Mutations in a minibinder against a PPOX class enzyme

The target is a PPOX class probable F420-dependent enzyme from the Terrabacteria group.

Target sequence: MTAEPAPVVGRPGGDGGPPAAGGHVAALELPADVVDLLRDGATCYLTTLMPDGSPQITQTWVDTDGTHVLINTVIGHRKVRNVELDPRVAVAVSLPSRPSRYVEIRGVVTGTSTADAGEHIEELAQRYLGGPYPWFGGRTEQRVVLRITPTRLNRMG

Starting binder sequence: MGDYAFLRNPNLTAEEKRFAAALADARDGAEFERAFDVLMAEASPESANTVLRNVLMELVGFVGEFSDPDFRFSPEGIENFRRWFAGYADRRAQ

In silico complex, binder last:
Amino acid sequence: MTAEPAPVVGRPGGDGGPPAAGGHVAALELPADVVDLLRDGATCYLTTLMPDGSPQITQTWVDTDGTHVLINTVIGHRKVRNVELDPRVAVAVSLPSRPSRYVEIRGVVTGTSTADAGEHIEELAQRYLGGPYPWFGGRTEQRVVLRITPTRLNRMG
Amino acid sequence: MGDYAFLRNPNLTAEEKRFAAALADARDGAEFERAFDVLMAEASPESANTVLRNVLMELVGFVGEFSDPDFRFSPEGIENFRRWFAGYADRRAQ
Repeated sequence: MTAEPAPVVGRPGGDGGPPAAGGHVAALELPADVVDLLRDGATCYLTTLMPDGSPQITQTWVDTDGTHVLINTVIGHRKVRNVELDPRVAVAVSLPSRPSRYVEIRGVVTGTSTADAGEHIEELAQRYLGGPYPWFGGRTEQRVVLRITPTRLNRMG
Repeated sequence: MGDYAFLRNPNLTAEEKRFAAALADARDGAEFERAFDVLMAEASPESANTVLRNVLMELVGFVGEFSDPDFRFSPEGIENFRRWFAGYADRRAQ
């Protein structure tokens, strides 16, 4: 266990908006019920930032390793190119059968993995579809897992 | 395009047969994507075939690459979707 030093918030210019709180946000531990939600075949919407700073949202499958939010996607897709430029993301996660079980998780993509991403999408397909992943873009797609370190969490219900 | 026996499945409703035929008649990826987009627009909550609509909407929603602007169906992916859809109709008949 090591304490990470807080980054120093730079002085804003005379016309900027307020500085981000603290200049950093420490990693948030995922509560056990959120971990369960992320593993329960929940509906997930992922927001990323376009090069011009505007938001883009896409629906995704979602998972967790207990520490990170995991999103499996395709190298070269817009959401991957977006996080390569600006790793800040948000997800909204809910169960269709329990819509009051809504969780927003804000975070930062802090890592990616390709080596086992094909196996991971097959695991997700068993959970979401009850069968093998259909590979709609073809098996030559290079899958990637985005590891999102959560920094804020907001719940409803 | 192959012979898709699922179009002859007696457990498909007339509406499901229309969806399957439109996707099977696509001659390339662009025609497939246009047919898919039209059928997904028709998969509104008001559709009489709620089971098929829910499954298609769930699949699209769970595989976020359909909404990514760089996504394209490959020829293999089209065939995989057709097999998946044919399997759905058979599973529902159980």

All structures and binding changes described here are computed predictions, not experimental observations.

Carrying Phe73 to Tyr, the binder is predicted to bind far more weakly than the starting design, our first baseline. In the binder's loop, Phe73 rests against target Phe136, whereas the mutant cannot be placed reliably on the target. The added hydroxyl may be costly to bury, but there are no dependable contacts to check this against.

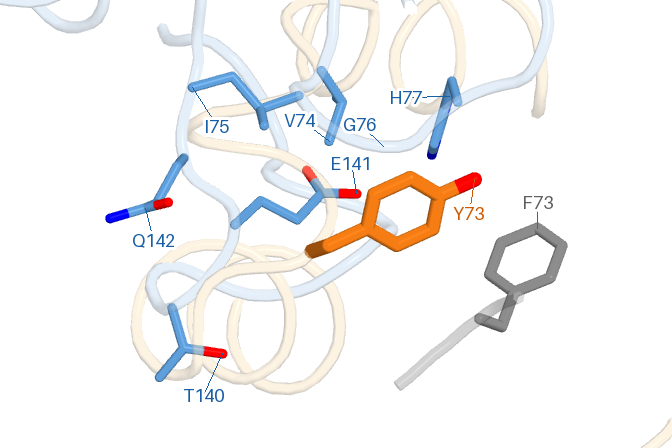
Phe73 to Tyr is overlaid on the earlier pose near target His77 and Glu141, with the old side chain gray, the new one orange and target residues blue. In every panel, a dashed line is a polar contact in that particular model; the text follows the consensus of the predictions, so the two can differ.

Our calculations indicate that Phe73 to Trp favors complex formation. The larger ring keeps the contact with target Phe136, and binder Leu56 now reaches that residue too, suggesting a fuller hydrophobic enclosure. This mutant becomes the baseline.

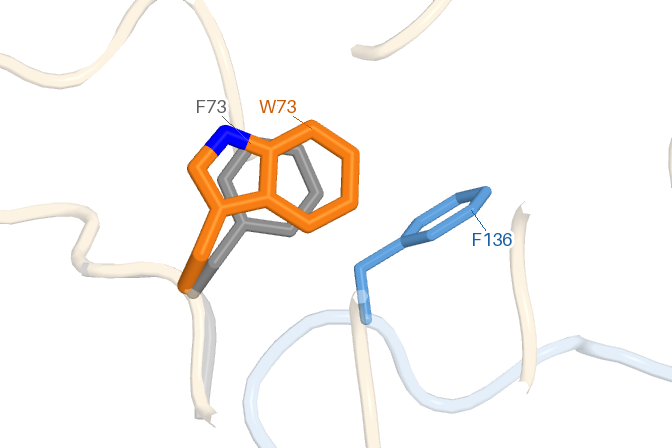
Phe73 to Trp is shown with target Phe136.

Here Val63 to Ala with Glu65 to Ser raises predicted binding. Binder loop position 63 moves from target Phe136 to Trp61. Serine keeps the hydrogen bond to target Tyr133, replaces the salt bridge to Arg143 with a hydrogen bond, and removes a negative charge from beside Glu141. Less repulsion may help, though neither mutation is tested alone. Both are kept.

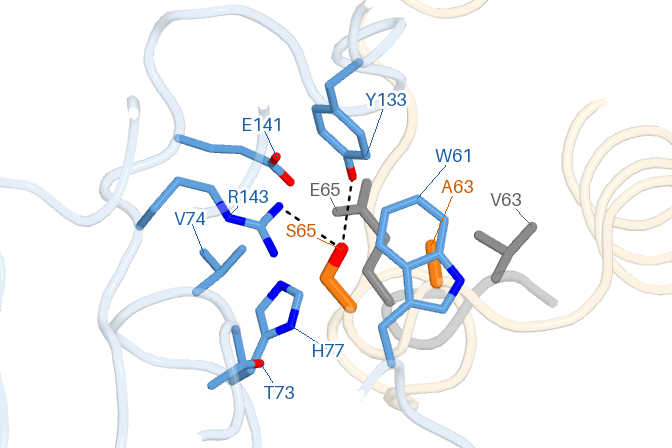
Val63 to Ala and Glu65 to Ser are shown with target Trp61, Tyr133, Glu141 and Arg143.

The mutant combining Ser65 to Leu and Gly77 to Phe is predicted to lower affinity sharply. Leucine cannot make serine's hydrogen bonds to target Tyr133 and Arg143. The new ring in the binder's fourth helix reaches target Phe136, but the binder shifts and its Leu56 loses that contact. Lost polar bonds or crowding could be responsible. The baseline stands.

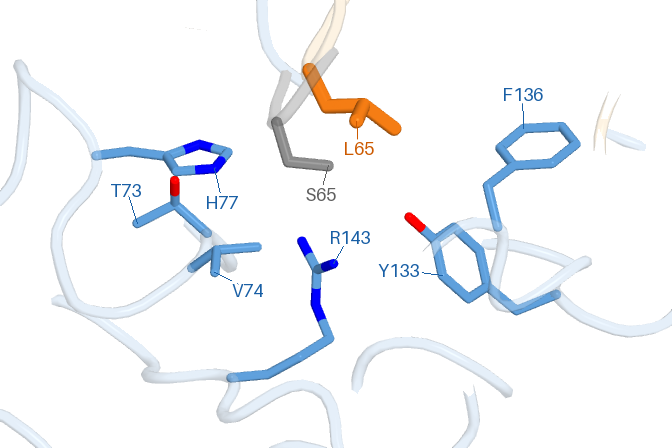
Ser65 to Leu is shown with target Tyr133 and Arg143.

For Asp68 to Tyr with Ser74 to Val, the predicted outcome is a loss of affinity. In the binder loop, Asp68 hydrogen-bonds to the backbone of target Arg78 and Lys79 and pairs with the Lys79 charge. Tyrosine trades these bonds for one to target Gln56. Valine touches target Gly137 but lacks the hydroxyl that bonded to the Gly138 backbone. Neither is kept.

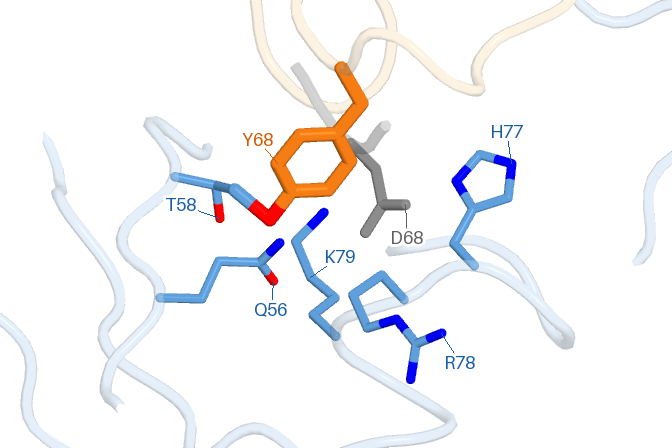
Asp68 to Tyr is shown with target Gln56, Arg78 and Lys79.

With Leu56 to Val and Phe62 to Pro, the binder is predicted to bind more strongly than the baseline. Valine, in the third helix, still touches target Phe136. Proline gives up phenylalanine's contact with target Thr43 and its backbone bonds to Trp61, lying instead along Gln59, Thr60 and Trp61. Its rigid ring may favor a suitable loop shape, although the valine could also contribute. Both enter the baseline.

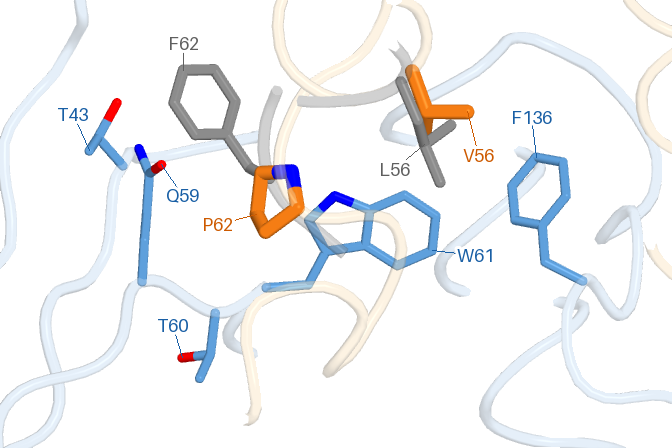
Leu56 to Val and Phe62 to Pro are shown with target Gln59, Thr60, Trp61 and Phe136.

The calculations indicate that Phe66 to Val with Trp73 to Phe favors the complex. Binder Val66 only grazes target Phe136, while Phe73 stays against it and binder Phe71 gains contact with target His77. The contacts do not readily explain the gain, especially as tryptophan was favored earlier. Both mutations carry forward.

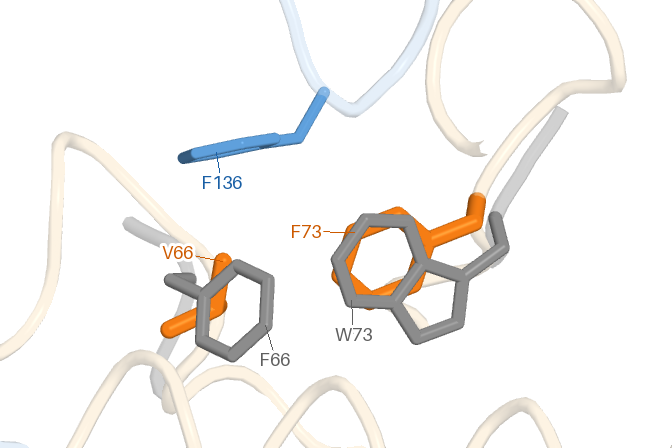
Phe66 to Val and Trp73 to Phe are shown with target Phe136.

Here Gly64 to Ile with Ser67 to Gln greatly lowers modelled binding. Glutamine preserves serine's bond to the target Gln59 backbone. Isoleucine loses glycine's backbone bond to target Arg143 and lies against Trp61, Tyr133, Pro134 and Phe136, while binder Pro62 leaves target Thr60 and Trp61. The added bulk may distort the loop, so new hydrophobic contacts need not mean a better fit. Both are dropped.

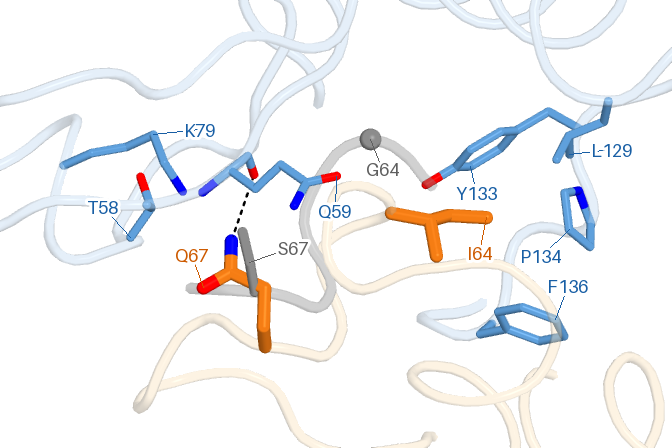
Gly64 to Ile and Ser67 to Gln are shown with target Gln59, Tyr133, Pro134 and Phe136.

The Ser65 to Asp mutant is predicted to enhance affinity. By now serine only brushes the target, whereas aspartate hydrogen-bonds to target Thr73 and His77 and forms a salt bridge with Lys79. The starting glutamate carried the same charge but sat near target Glu141, so the shorter acid may place it better in the present loop. Asp65 joins the baseline.

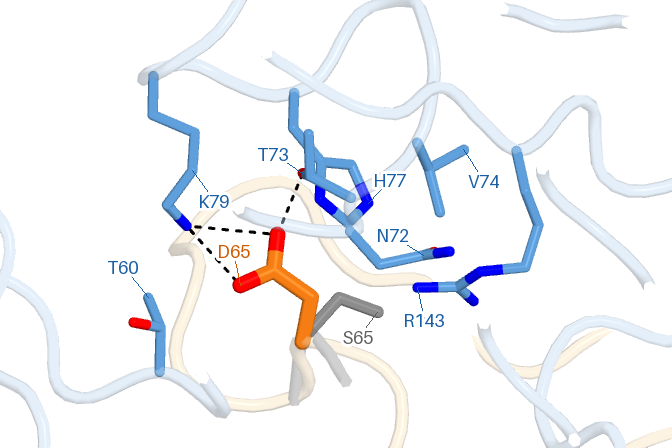
Ser65 to Asp is shown with target Thr73, His77 and Lys79.

For Phe73 to Arg with Trp84 to Gln, the prediction is a large loss of affinity. The original rings cover target Phe136 and Pro134, respectively, and the mutant has no reliable bound arrangement. Polar side chains plausibly suit this nonpolar patch poorly, but their effects cannot be separated. The baseline is unchanged.

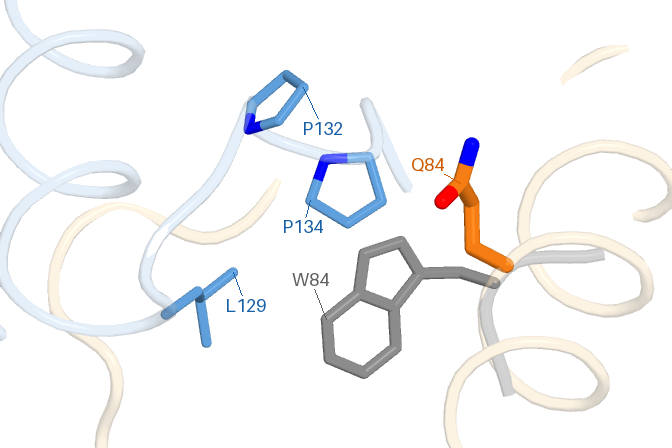
Trp84 to Gln is overlaid on the earlier pose with target Leu129, Pro132 and Pro134.

Carrying Asp68 to Glu and Phe85 to Glu, the binder is expected to bind far more weakly. Binder Glu68 keeps the salt bridge to target Lys79 but loses the bond to its backbone. In the fourth helix, Glu85 abandons phenylalanine's contact with target Phe136. A charge in that hydrophobic cluster may be costly, as may the longer acid in the loop. Neither is retained.

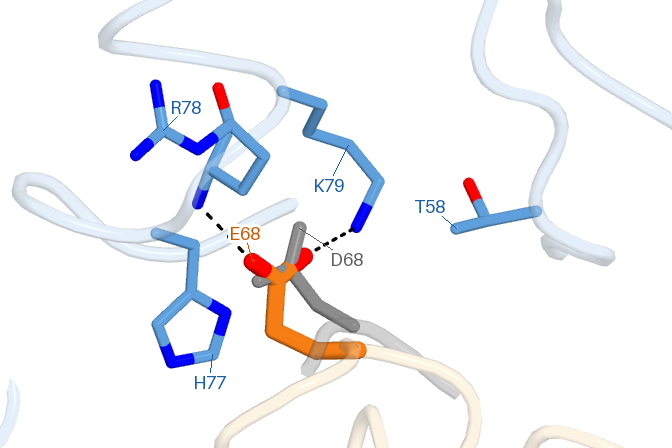
Asp68 to Glu is shown with target His77, Arg78 and Lys79.

Our calculations indicate that Pro62 to Asn with Glu76 to Gln strongly disfavors complex formation. Asparagine bonds to the target Gln59 backbone but loses proline's packing against Thr60 and Trp61. In the fourth helix, glutamine loses glutamate's hold on the target Arg139 backbone and only skims Gly138. Separate parts of the interface seem to loosen together, and the baseline stays.

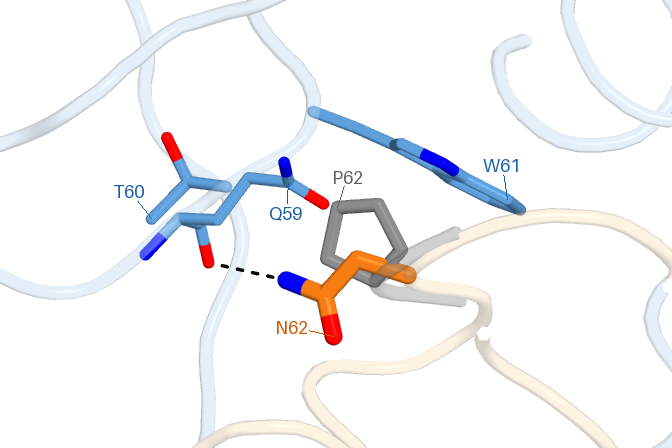
Pro62 to Asn is shown with target Gln59, Thr60 and Trp61.

Here Asp65 to Gln with Asp70 to Glu lowers computed binding. Neutral glutamine leaves target Thr73, His77 and Lys79 to bond with Tyr133 and Glu141. Binder Glu70 keeps the salt bridge to target Arg81 and adds one to Arg78, but loses the bond to the Arg78 backbone. The extra pairing apparently cannot offset the losses, and both aspartates remain.

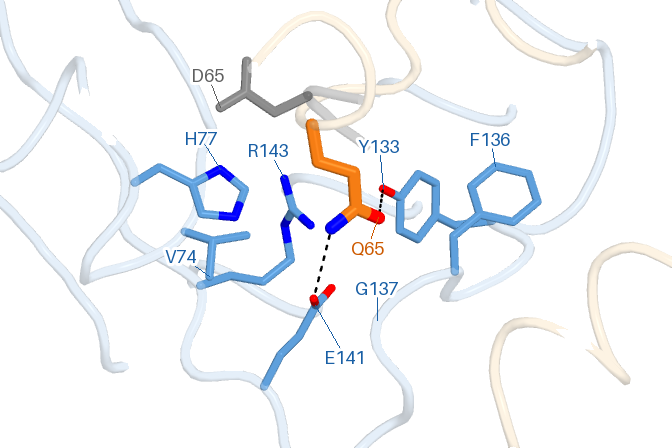
Asp65 to Gln is shown with target His77, Tyr133 and Glu141.

The mutant with Gly64 to Ser and Asp68 to Leu is predicted to have much lower affinity. Serine still bonds to target Arg143, but leucine forfeits all of aspartate's contacts with target His77, Arg78 and Lys79 and scarcely reaches Thr58. A hydrocarbon side chain can neither pair with a charge nor accept hydrogen bonds, though losing glycine's flexibility may also matter. Both are discarded.

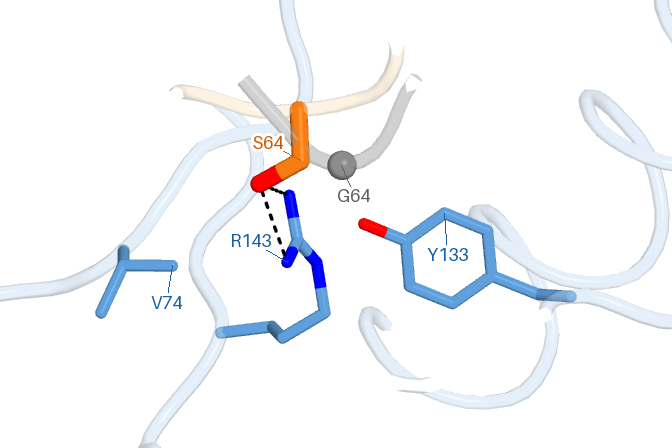
Gly64 to Ser is shown with target Val74, Tyr133 and Arg143.

For Asp68 to Leu with Phe73 to Leu, the expected outcome is reduced affinity. This time binder Leu68 rests against target Thr58, His77 and Lys79, still without aspartate's salt bridge or hydrogen bonds. Binder Leu73 maintains contact with target Phe136. The lost polar bonds are a plausible cause, but the missing ring may contribute. The baseline holds.

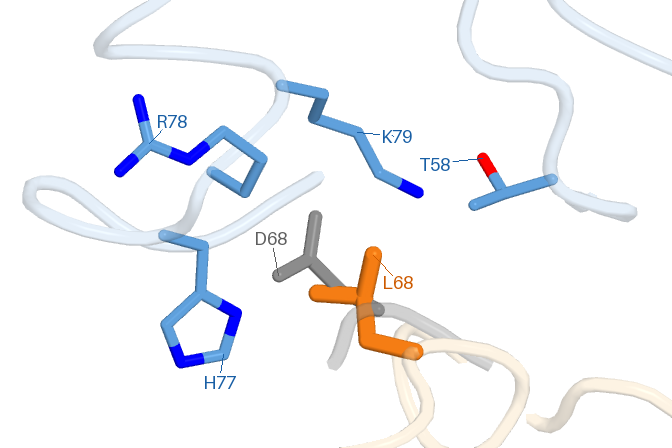
Asp68 to Leu is shown with target Thr58, His77, Arg78 and Lys79.

With Asp65 to Tyr and Asn80 to Val, the binder is expected to bind much more weakly. Tyrosine bonds to the backbone of target Trp61 and Asn72 but gives up the Lys79 salt bridge. Valine, in the fourth helix, touches target Pro134 and Phe136 but cannot reproduce asparagine's bonds to the Pro134 and Trp135 backbone. The new contacts seem to be poor substitutes, and neither mutation is kept.

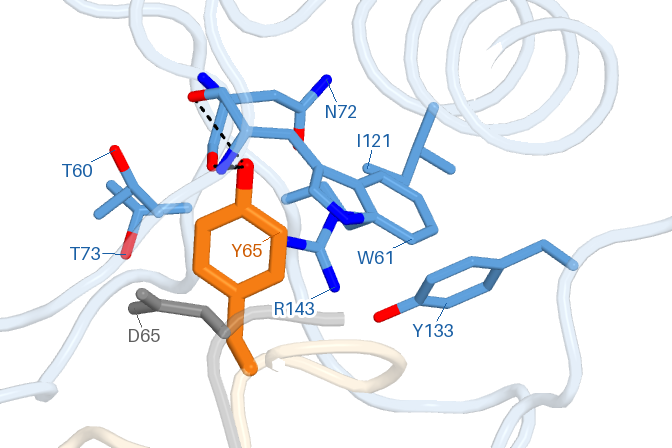
Asp65 to Tyr is shown with target Thr60, Trp61, Asn72 and Thr73.

The calculations indicate that Ser67 to Ala with Trp84 to Phe is roughly neutral toward complex formation. Alanine loses the bond to the target Gln59 backbone, while phenylalanine covers target Pro134 as tryptophan did. Unless the effects cancel, that bond is dispensable and a smaller ring suffices. The baseline is retained.

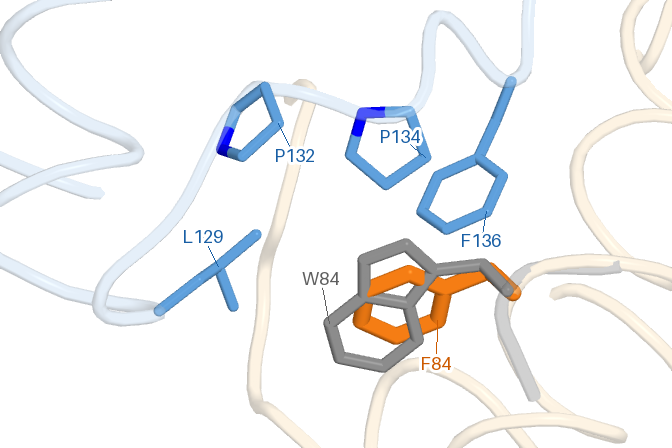
Trp84 to Phe is shown with target Pro132, Pro134 and Phe136.

The mutant pairing Val60 to Leu with Gly77 to Trp is predicted to lower affinity. Leucine, in the third helix, keeps valine's contact with target Leu129, and both new side chains reach Phe136. However, binder Gly64 loses its bond to target Arg143, and binder Asp65 leaves target Thr73. Extra bulk may push the loop out of position. Neither carries forward.

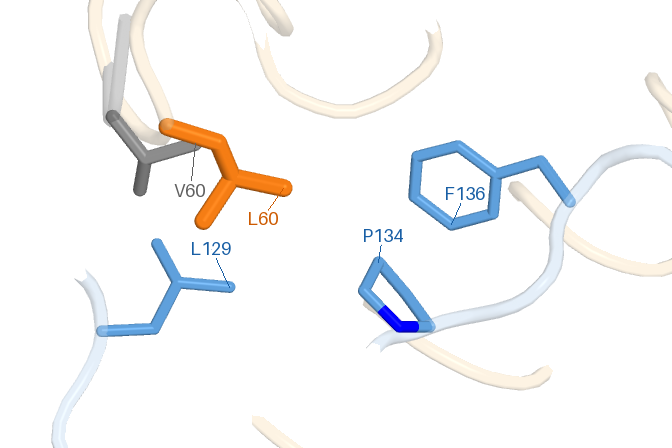
Val60 to Leu is shown with target Leu129, Pro134 and Phe136.

The best design overall carries Leu56 to Val, Phe62 to Pro, Val63 to Ala, Glu65 to Asp and Phe66 to Val, with position 73 back at phenylalanine. It is predicted to bind far better than the start, and its interface is modelled with confidence.

Final binder sequence: MGDYAFLRNPNLTAEEKRFAAALADARDGAEFERAFDVLMAEASPESANTVLRNVVMELVGPAGDVSDPDFRFSPEGIENFRRWFAGYADRRAQ

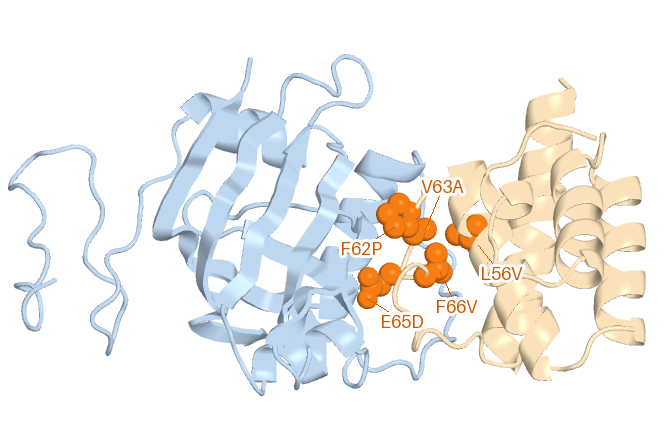
The final complex shows the target in pale blue and the binder in pale orange, with side chains that differ from the start as orange spheres.

The predictions favor a binder that surrounds target Phe136 with hydrophobic side chains, here the binder's Val56, Phe71, Phe73, Phe81 and Phe85, and covers target Pro134 with an aromatic ring at position 84. They also favor short acids at binder positions 65, 68 and 70, facing target His77, Arg78, Lys79 and Arg81, where aspartate combines salt bridges with hydrogen bonds. The binder's compact Pro62 and Ala63 fit against target Trp61, and its Gly64 offers a backbone bond to target Arg143. Binder Ser74, Glu76 and Asn80 supply polar groups for the target backbone on either side of Phe136.

The predictions disfavor tyrosine at binder position 73. Less certainly, because these mutations come in pairs, they disfavor charges in the hydrophobic cluster, replacing the binder's glycines at 64 and 77, and exchanging its loop aspartates for longer or nonpolar residues. Overall, they favor hydrophobic packing that leaves the binder's loop room to make its polar contacts.